The target is a KTSC domain-containing protein from an unclassified Curtobacterium.

Target sequence: MRRVPVQGGNLVSVGYDEQESALEVEFVGGAVRLYFEVPQSVFEGFVAAQDAGANVGLYFDVRVNRGGYRYLEI

Starting nanobody (VHH), numbered sequentially along the chain: EVQLVESGGGLVQAGGSLRLFCAASGFTDSNYLYAWLRQAPGKRREWVATIYPSGRTFYADSVKDRFTISRDNAKNTVSLQMNSLKPEDTAIYFCARTDLYKRNGYYSNEQYWGQGTQVTVSS

Backbone model:
């Protein structure tokens, strides 16, 4: 699983499993969500937003939280 | 209301096998995703395996080739066959289901968890 630290919003890190197409999002406070059937392009957008100094919290909300992906809070 | 109840946990020697079961009650549909997760003492909960409505299966690297997830839609059950068990597999194992509903033009994500079943692997 590829995992990168992120800064922005209430987020700490994101991880991605290419074989499962699963996105793992760690929040401040220790909560973790595992999103299923997430395209790799969505994860690459996290990396791009972090690298560009963009608003990672907004990116998460628009592309992931409102993206219609099933998730479990683990 | 949906309820998930795990069973089949217990004490087993390293190298041994166990089969876990998860029974779902309430309204069910063959279009649900099920997963097994586990939590070892002092650690956060980790993903173990997923089975899609299509029957496709995926596994964490730590259990690949040792564990098999399967589902029986007619009985509303999911199982986890665990072979070649190691002490590091010791954990509480949770069955989970995640549903995605569209209500009034927007998506709602609902998740359901069992209470967990203890698996202890002794050396």
């Amino acid at each position: 699983m590829r995992r990168v630290p992120v800064q922005g919003g209430n987020l700490v890190s994101v991880g991605y499993d290419e074989q499962e197409s699963a996105l793992e999002v760690e929040f401040v406070g220790g909560a973790v969500r595992l999103y299923f059937e997430v395209p790799q392009s969505v994860f690459e957008g996290f990396v791009a937003a972090q690298d560009a100094g963009a608003n990672v919290g907004l990116y998460f909300d628009v592309r992931v939280n409102r993206g219609g992906y099933r998730y479990l809070e683990i | 209301e949906v309820q998930l109840v795990e069973s089949g946990g217990g004490l087993v020697q390293a190298g041994g096998s166990l089969r876990l079961f998860c029974a779902a009650s309430g309204f069910t549909d063959s279009n649900y995703l099920y997963a097994w997760l586990r939590q070892a003492p002092g650690k956060r909960r980790e993903w173990v395996a997923t089975i899609y409505p299509s029957g496709r299966t995926f596994y964490a690297d730590s259990v690949k080739d040792r564990f098999t997830i399967s589902r029986d839609n007619a009985k509303n059950t999911v199982s986890l066959q665990m072979n070649s068990l190691k002490p590091e597999d010791t954990a509480i194992y949770f069955c989970a289901r995640t549903d995605l509903y569209k209500r009034n033009g927007y998506y709602s994500n609902e998740q359901y968890w069992g209470q967990g079943t203890q698996v202890t692997v002794s050396s």

All structures and effects on binding described here are computed predictions, not measurements.

## Variant 1

For this binder, Phe58Asn in CDR2 with Thr98Ala in CDR3 is predicted to help binding. Asn58 stays against target Glu20 and adds hydrogen bonds to its side chain and backbone. Ala98 keeps contact with target Arg70 and Leu72 but, lacking a hydroxyl, loses the bond to the backbone of target Tyr71. Either mutation could supply the gain. Both carry forward into the reference, the best design so far, on which each new variant is built.

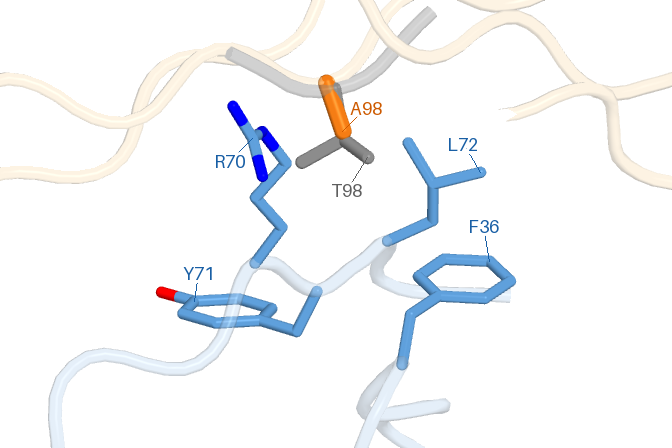
Thr98Ala, with the old side chain gray, the new one orange, and target Phe36, Arg70, Tyr71 and Leu72 blue. Here and below, any dashes link polar atoms that lie close in one sampled model; the text follows the consensus of the predictions, so the two can differ.

## Variant 2

The binder bearing Asp99Ser and Gln111Ile, both in CDR3, is predicted to fall far short of the reference. Asp99 has no stable target contact, whereas Gln111 touches target Leu72 and hydrogen-bonds to the backbone of target Glu73. Isoleucine's side chain cannot make that bond, a possible cause, though the variant cannot be placed reliably on the target.

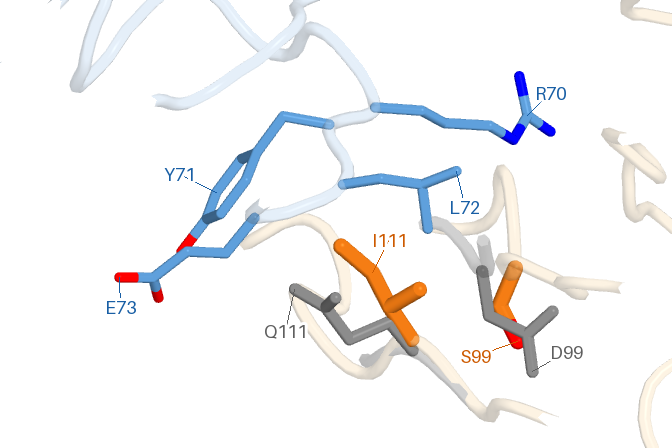
Gln111Ile and Asp99Ser laid onto the reference pose, with target Arg70 through Glu73.

## Variant 3

Judged against the reference, the Gln111Tyr variant's modelled hold is much looser, and its binding position is uncertain. Here the mutation stands alone. Tyrosine can form hydrogen bonds, but its rigid ring probably cannot meet the backbone of target Glu73 as glutamine's flexible amide does.

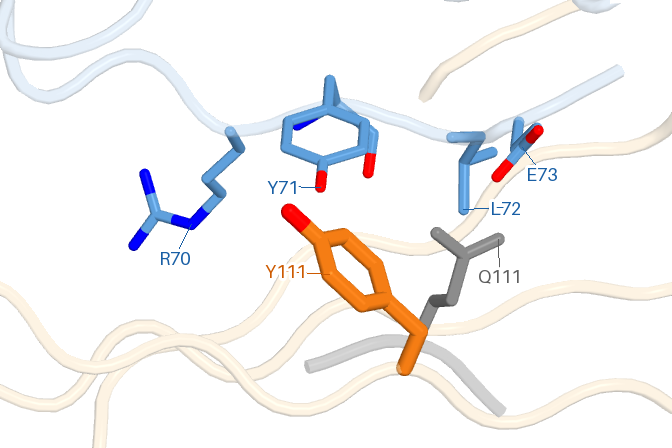
Gln111Tyr laid onto the reference pose, with target Arg70 through Glu73.

## Variant 4

The computed outcome of Tyr52Lys in CDR2 with Leu100Tyr in CDR3 is a loss of binding. Lys52 keeps target Glu37 but loses Phe36. Tyr100 gains a hydrogen bond to the backbone of target Gly68 but gives up leucine's contact with target Arg70. The lost packing may outweigh the new bond.

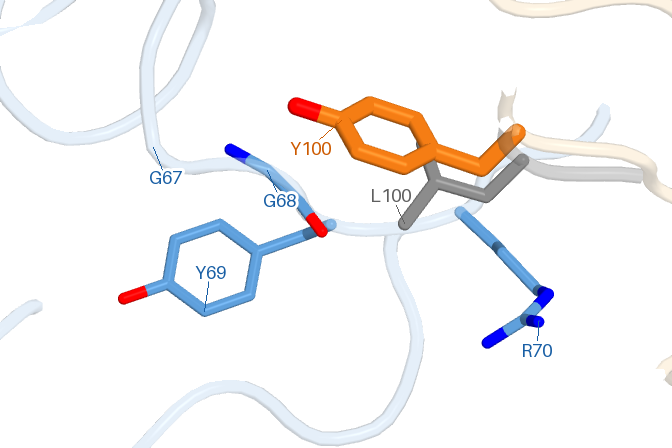
Leu100Tyr beside target Gly67 through Arg70.

## Variant 5

With Asn109Trp and Gln111Phe in CDR3, the binder is expected to underperform the reference by a wide margin. No reliable arrangement of the complex emerges. Large rings replace an asparagine lying against target Tyr71 and the glutamine bonded to target Glu73, and losing that glutamine may be explanation enough.

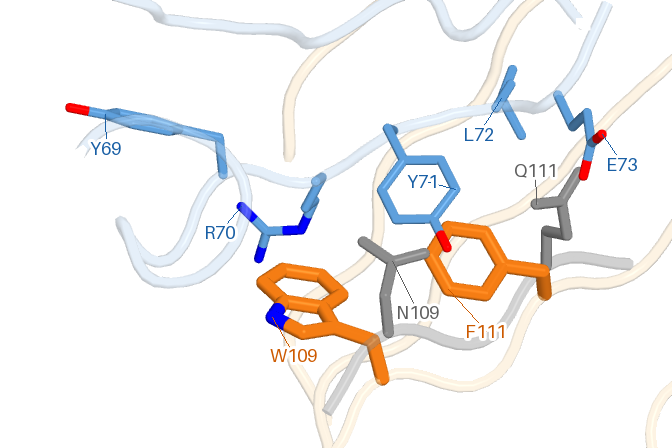
Asn109Trp and Gln111Phe laid onto the reference pose, with target Tyr69 through Glu73.

## Variant 6

For this binder, Asn109Glu hinders predicted binding. Glutamate still touches target Tyr71, but elsewhere the salt bridge from binder Lys64 to target Glu20 disappears. The local contact alone does not explain the loss.

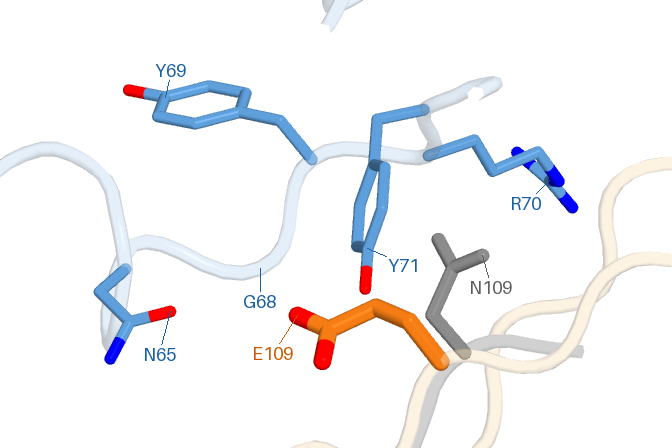
Asn109Glu with target Asn65 and Gly68 through Tyr71.

## Variant 7

The binder bearing Arg97Lys in CDR3 is predicted to perform like the reference. Both side chains are positive and only graze target Leu72, which probably makes the exchange unimportant. Arg97 stays.

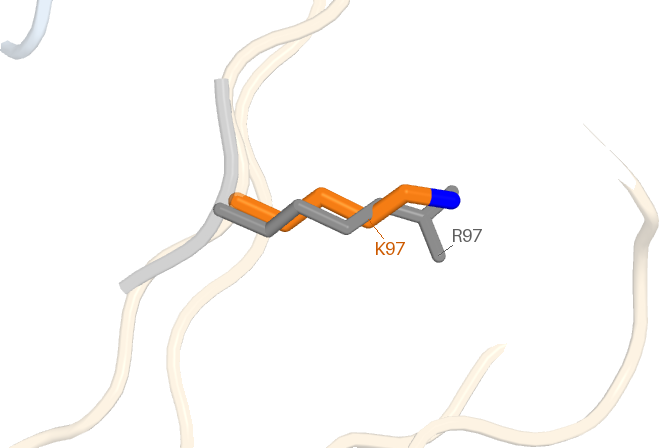
Arg97Lys, with no target residue close enough to draw.

## Variant 8

With Asn58Tyr and Glu110Lys, the modelled hold on the target is looser than the reference's. Tyr58 touches target Glu20 without asparagine's hydrogen bonds, and binder Lys64 loses its salt bridge to the same residue. CDR3 position 110 has no lasting contact either way, although its charge reversal could contribute.

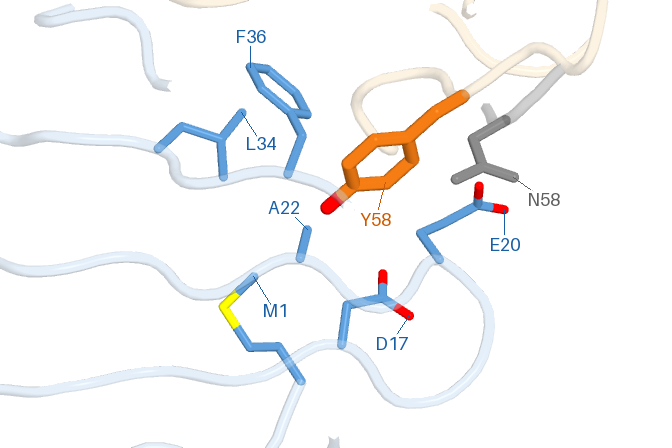
Asn58Tyr with target residues including Asp17, Glu20, Leu34 and Phe36.

## Variant 9

The computed outcome of Tyr59Ala in CDR2 is a gain in binding. Tyr59 hydrogen-bonds through its backbone to target Glu20, while Ala59 only brushes that residue, so the contacts do not explain the gain. Ala59 joins Asn58 and Ala98 in the reference.

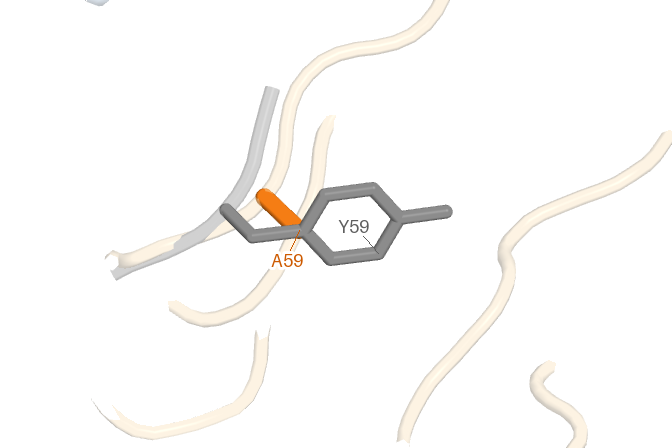
Tyr59Ala, with no target residue within drawing distance.

## Variant 10

With Gln111Pro in place, the binder is predicted to trail the reference badly, and it finds no dependable position on the target. Proline removes the amide that bonds to the backbone of target Glu73 and may also distort the binder's own backbone.

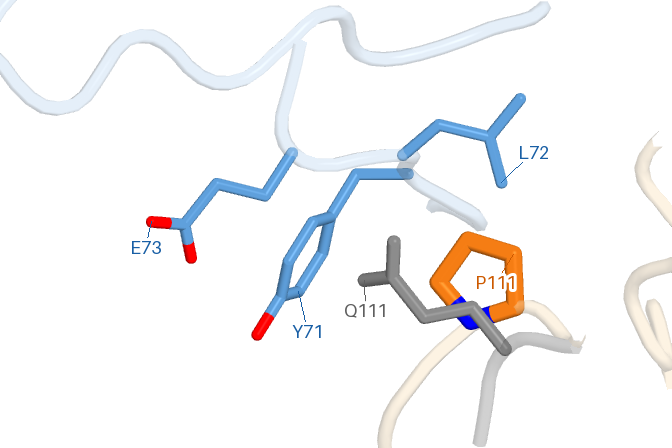
Gln111Pro laid onto the reference pose, with target Tyr71, Leu72 and Glu73.

## Variant 11

For this binder, Thr50Arg with Tyr52Phe in CDR2 greatly hinders predicted binding. In the reference, Thr50 rests on target Phe36 and Tyr52 on target Glu37. A long, charged arginine may not fit where threonine does, but the variant's geometry is uncertain and neither mutation is isolated.

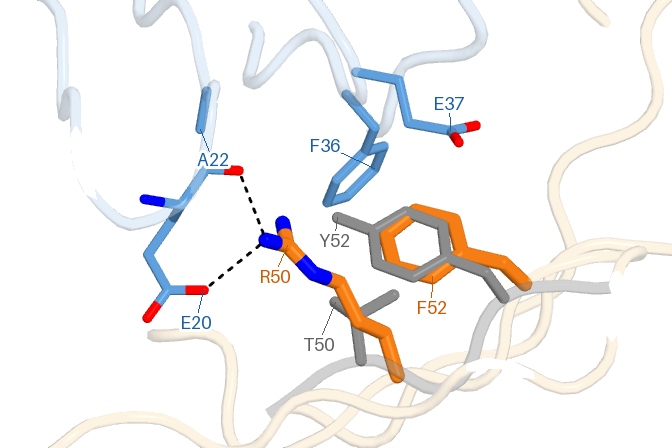
Tyr52Phe and Thr50Arg with target Glu20, Ala22, Phe36 and Glu37.

## Variant 12

The binder bearing Tyr52Leu and Asn58Phe is predicted to far outperform the reference. Leu52 keeps target Glu37 and adds Phe36. Phe58, the starting residue again, trades a hydrogen bond to target Glu20 for packing across target Glu20, Phe36 and Glu37. Together they plausibly give the target's aromatic ring a better nonpolar cover.

Elsewhere, binder Asn31 gains a hydrogen bond to target Arg70, and binder Ala35 and Leu37 reach target Leu72. Binder Trp47 leaves target Glu20, and like charges separate: binder Arg44 from target Arg3, and binder Asp61 from target Glu20. The reference now carries Leu52, Phe58, Ala59 and Ala98.

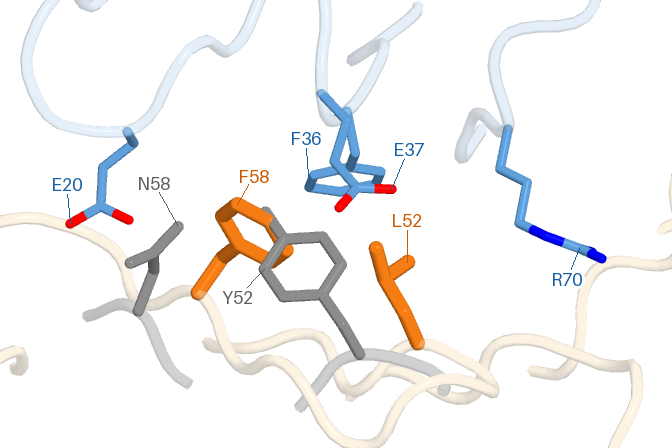
Asn58Phe and Tyr52Leu with target Glu20, Phe36, Glu37 and Arg70.

## Variant 13

With Leu33Asp in CDR1 and Thr50Asp in CDR2, the modelled hold is far looser than the reference's. Leu33 spans target Phe36, Arg70 and Tyr71, whereas Asp33 makes only a salt bridge to that arginine. Asp50 remains against target Phe36. Burying charge by this ring probably costs more than the salt bridge returns.

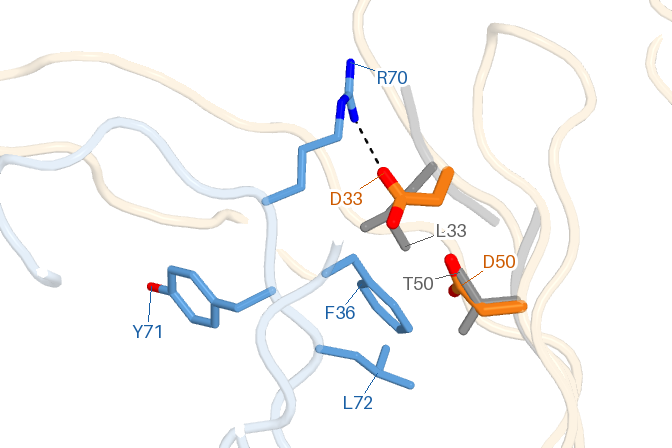
Leu33Asp and Thr50Asp with target Phe36, Arg70, Tyr71 and Leu72.

## Variant 14

The computed outcome of Phe58Tyr with Tyr101Gly is a large loss of binding. Tyr58 keeps target Glu20 and Phe36, but both it and binder Arg56 lose their packing with target Glu37. Position 101 has no persistent contact before or after, yet glycine could loosen CDR3, so either mutation may be responsible.

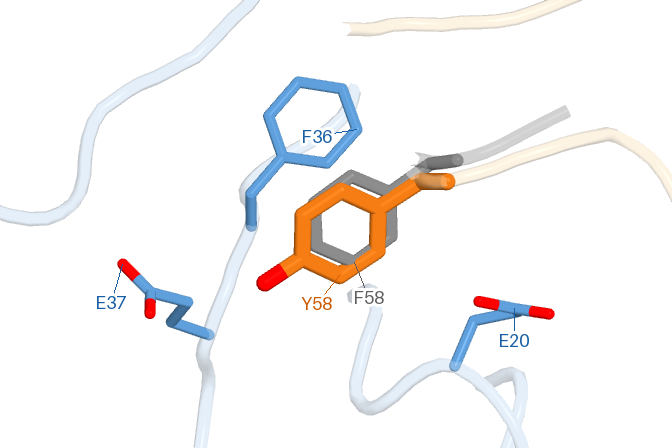
Phe58Tyr beside target Glu20, Phe36 and Glu37.

## Variant 15

With Phe58Leu and Asn109Phe in place, the binder is expected to match the reference. The smaller Leu58 no longer reaches target Glu37. Phe109 loses asparagine's hydrogen bonds to target Tyr71 but lies against both that residue and target Glu73. The added packing may offset these and other lost contacts. Neither mutation is kept.

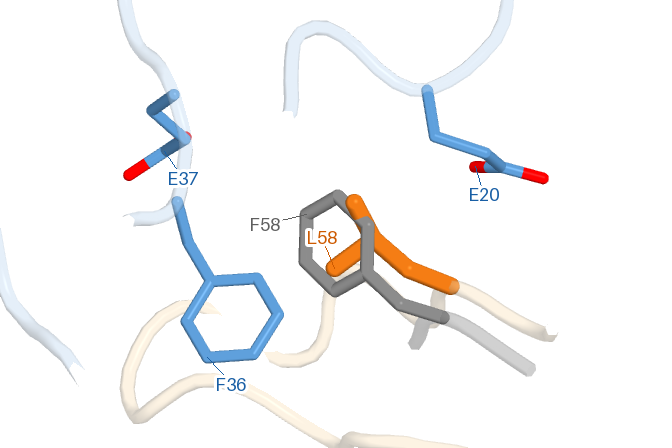
Phe58Leu beside target Glu20, Phe36 and Glu37.

## Variant 16

For this binder, Tyr107Lys in CDR3 is predicted to hinder binding. Tyr107 lies along target Arg66, Gly67 and Gly68 and makes a backbone-to-backbone hydrogen bond with target Asn65. Lysine merely touches that asparagine, and binder Tyr106 loses its bond to target Arg66. A flat ring probably suits the exposed backbone of these glycines better than a flexible, charged chain.

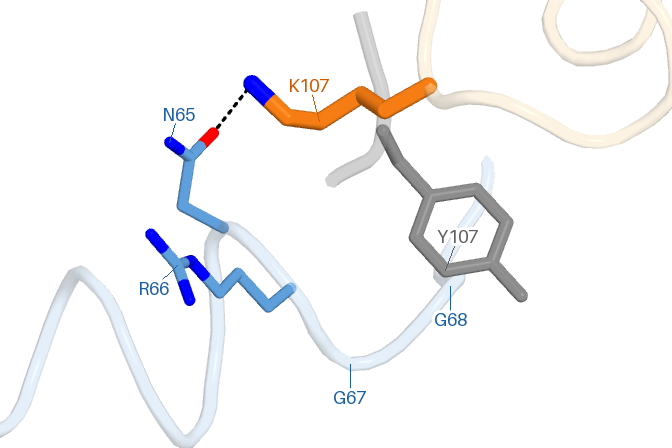
Tyr107Lys beside target Asn65 through Gly68.

## Variant 17

Judged against the reference, the variant with Phe58Lys and Tyr107Asp has a much looser predicted hold. Lys58 bonds to the backbone of target Gln19 but abandons target Phe36 and Glu37, while Asp107 only skims target Arg66 and Gly68. The binder shifts, rearranging its contacts around target Leu72, perhaps because both rings help to seat it.

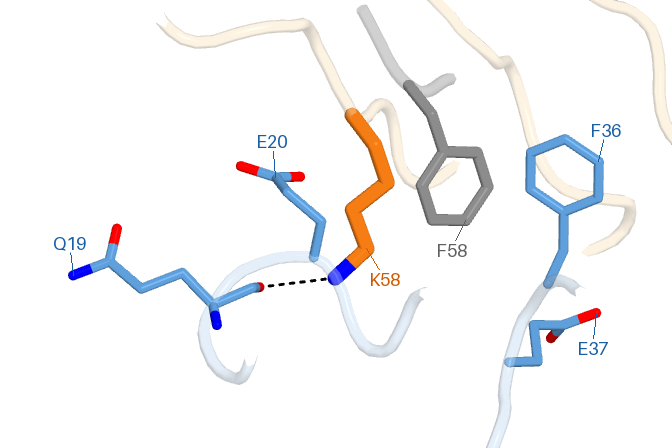
Phe58Lys with target Gln19, Glu20, Phe36 and Glu37.

## Variant 18

The binder bearing Thr50Asp and Leu100Tyr is predicted to do far worse than the reference, with no trustworthy placement on the target. Aspartate would bring charge to target Phe36, and tyrosine may fit poorly where leucine meets target Gly68, Arg70 and Tyr71. Each appears in an earlier losing pair, but neither is tested alone.

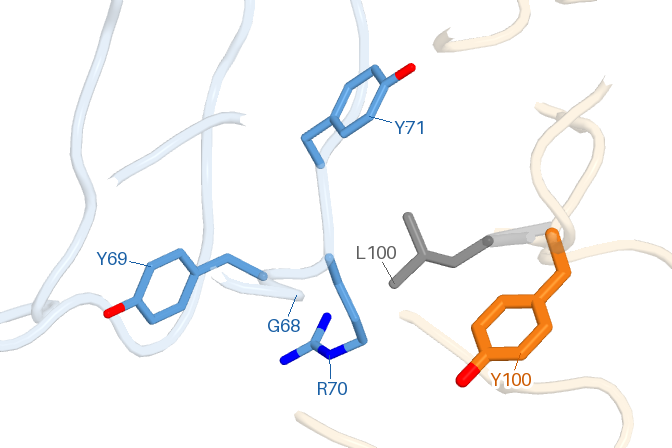
Leu100Tyr beside target Gly68 through Tyr71.

## Variant 19

The computed outcome of Leu52Met with Asn109Tyr is a loss of binding. Met52 keeps target Phe36 but exchanges target Glu37 for Arg70. Tyr109 still touches target Tyr71 and bonds to its backbone, but the bond from the binder's own backbone is gone. Binder Arg56, Leu100 and Tyr106 also lose contacts, suggesting a generally poorer fit.

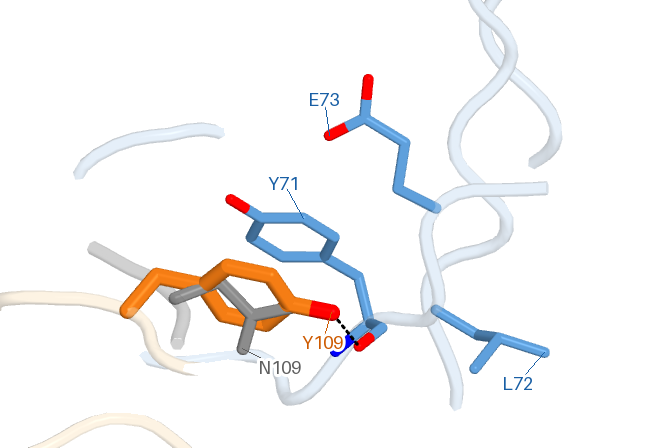
Asn109Tyr beside target Tyr71, Leu72 and Glu73.

## What the predictions favor

The best design is variant 12, predicted to bind far better than the start. It differs from the start by Tyr52Leu, Tyr59Ala and Thr98Ala.

Final sequence: EVQLVESGGGLVQAGGSLRLFCAASGFTDSNYLYAWLRQAPGKRREWVATILPSGRTFAADSVKDRFTISRDNAKNTVSLQMNSLKPEDTAIYFCARADLYKRNGYYSNEQYWGQGTQVTVSS

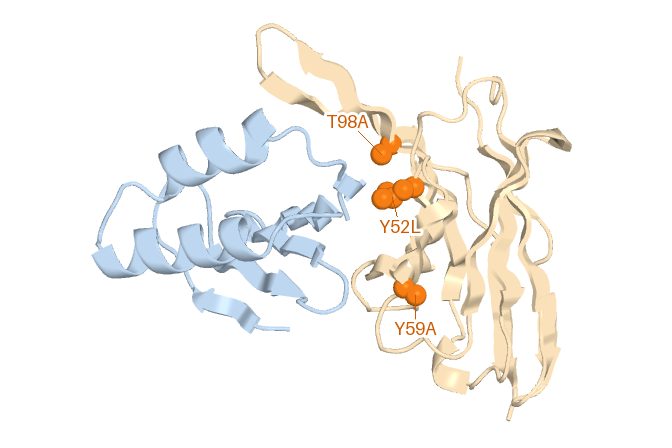
The final complex, with the target pale blue, the binder pale orange and side chains that differ from the start as orange spheres.

The predictions favor an uncharged, largely nonpolar cover over target Phe36, supplied by binder Leu33, Trp47, Thr50, Leu52 and Phe58. Leucine at 52 with phenylalanine at 58 is the best pairing tried, and it comes with binder Ala35, Leu37 and Trp47 lying against target Leu72. Alanine is favored at binder position 59, for no evident reason in the contacts, while the effect of Ala98 alone is unknown.

Along the target's stretch from Asn65 to Glu73, they favor packing combined with backbone hydrogen bonds. That means a binder with leucine at 100, an aromatic ring at 107, asparagine at 109 (phenylalanine is tolerated alongside Leu58) and glutamine at 111.

The changes to avoid are replacing binder Gln111 and putting charge at binder positions 107 or 109. On the evidence of paired mutations only, charge at 33, 50, 52 or 58 is also disfavored, as is tyrosine at 58 or 100. Even beside the target's charged residues, the predictions tend to favor broad packing over an added salt bridge or hydrogen bond.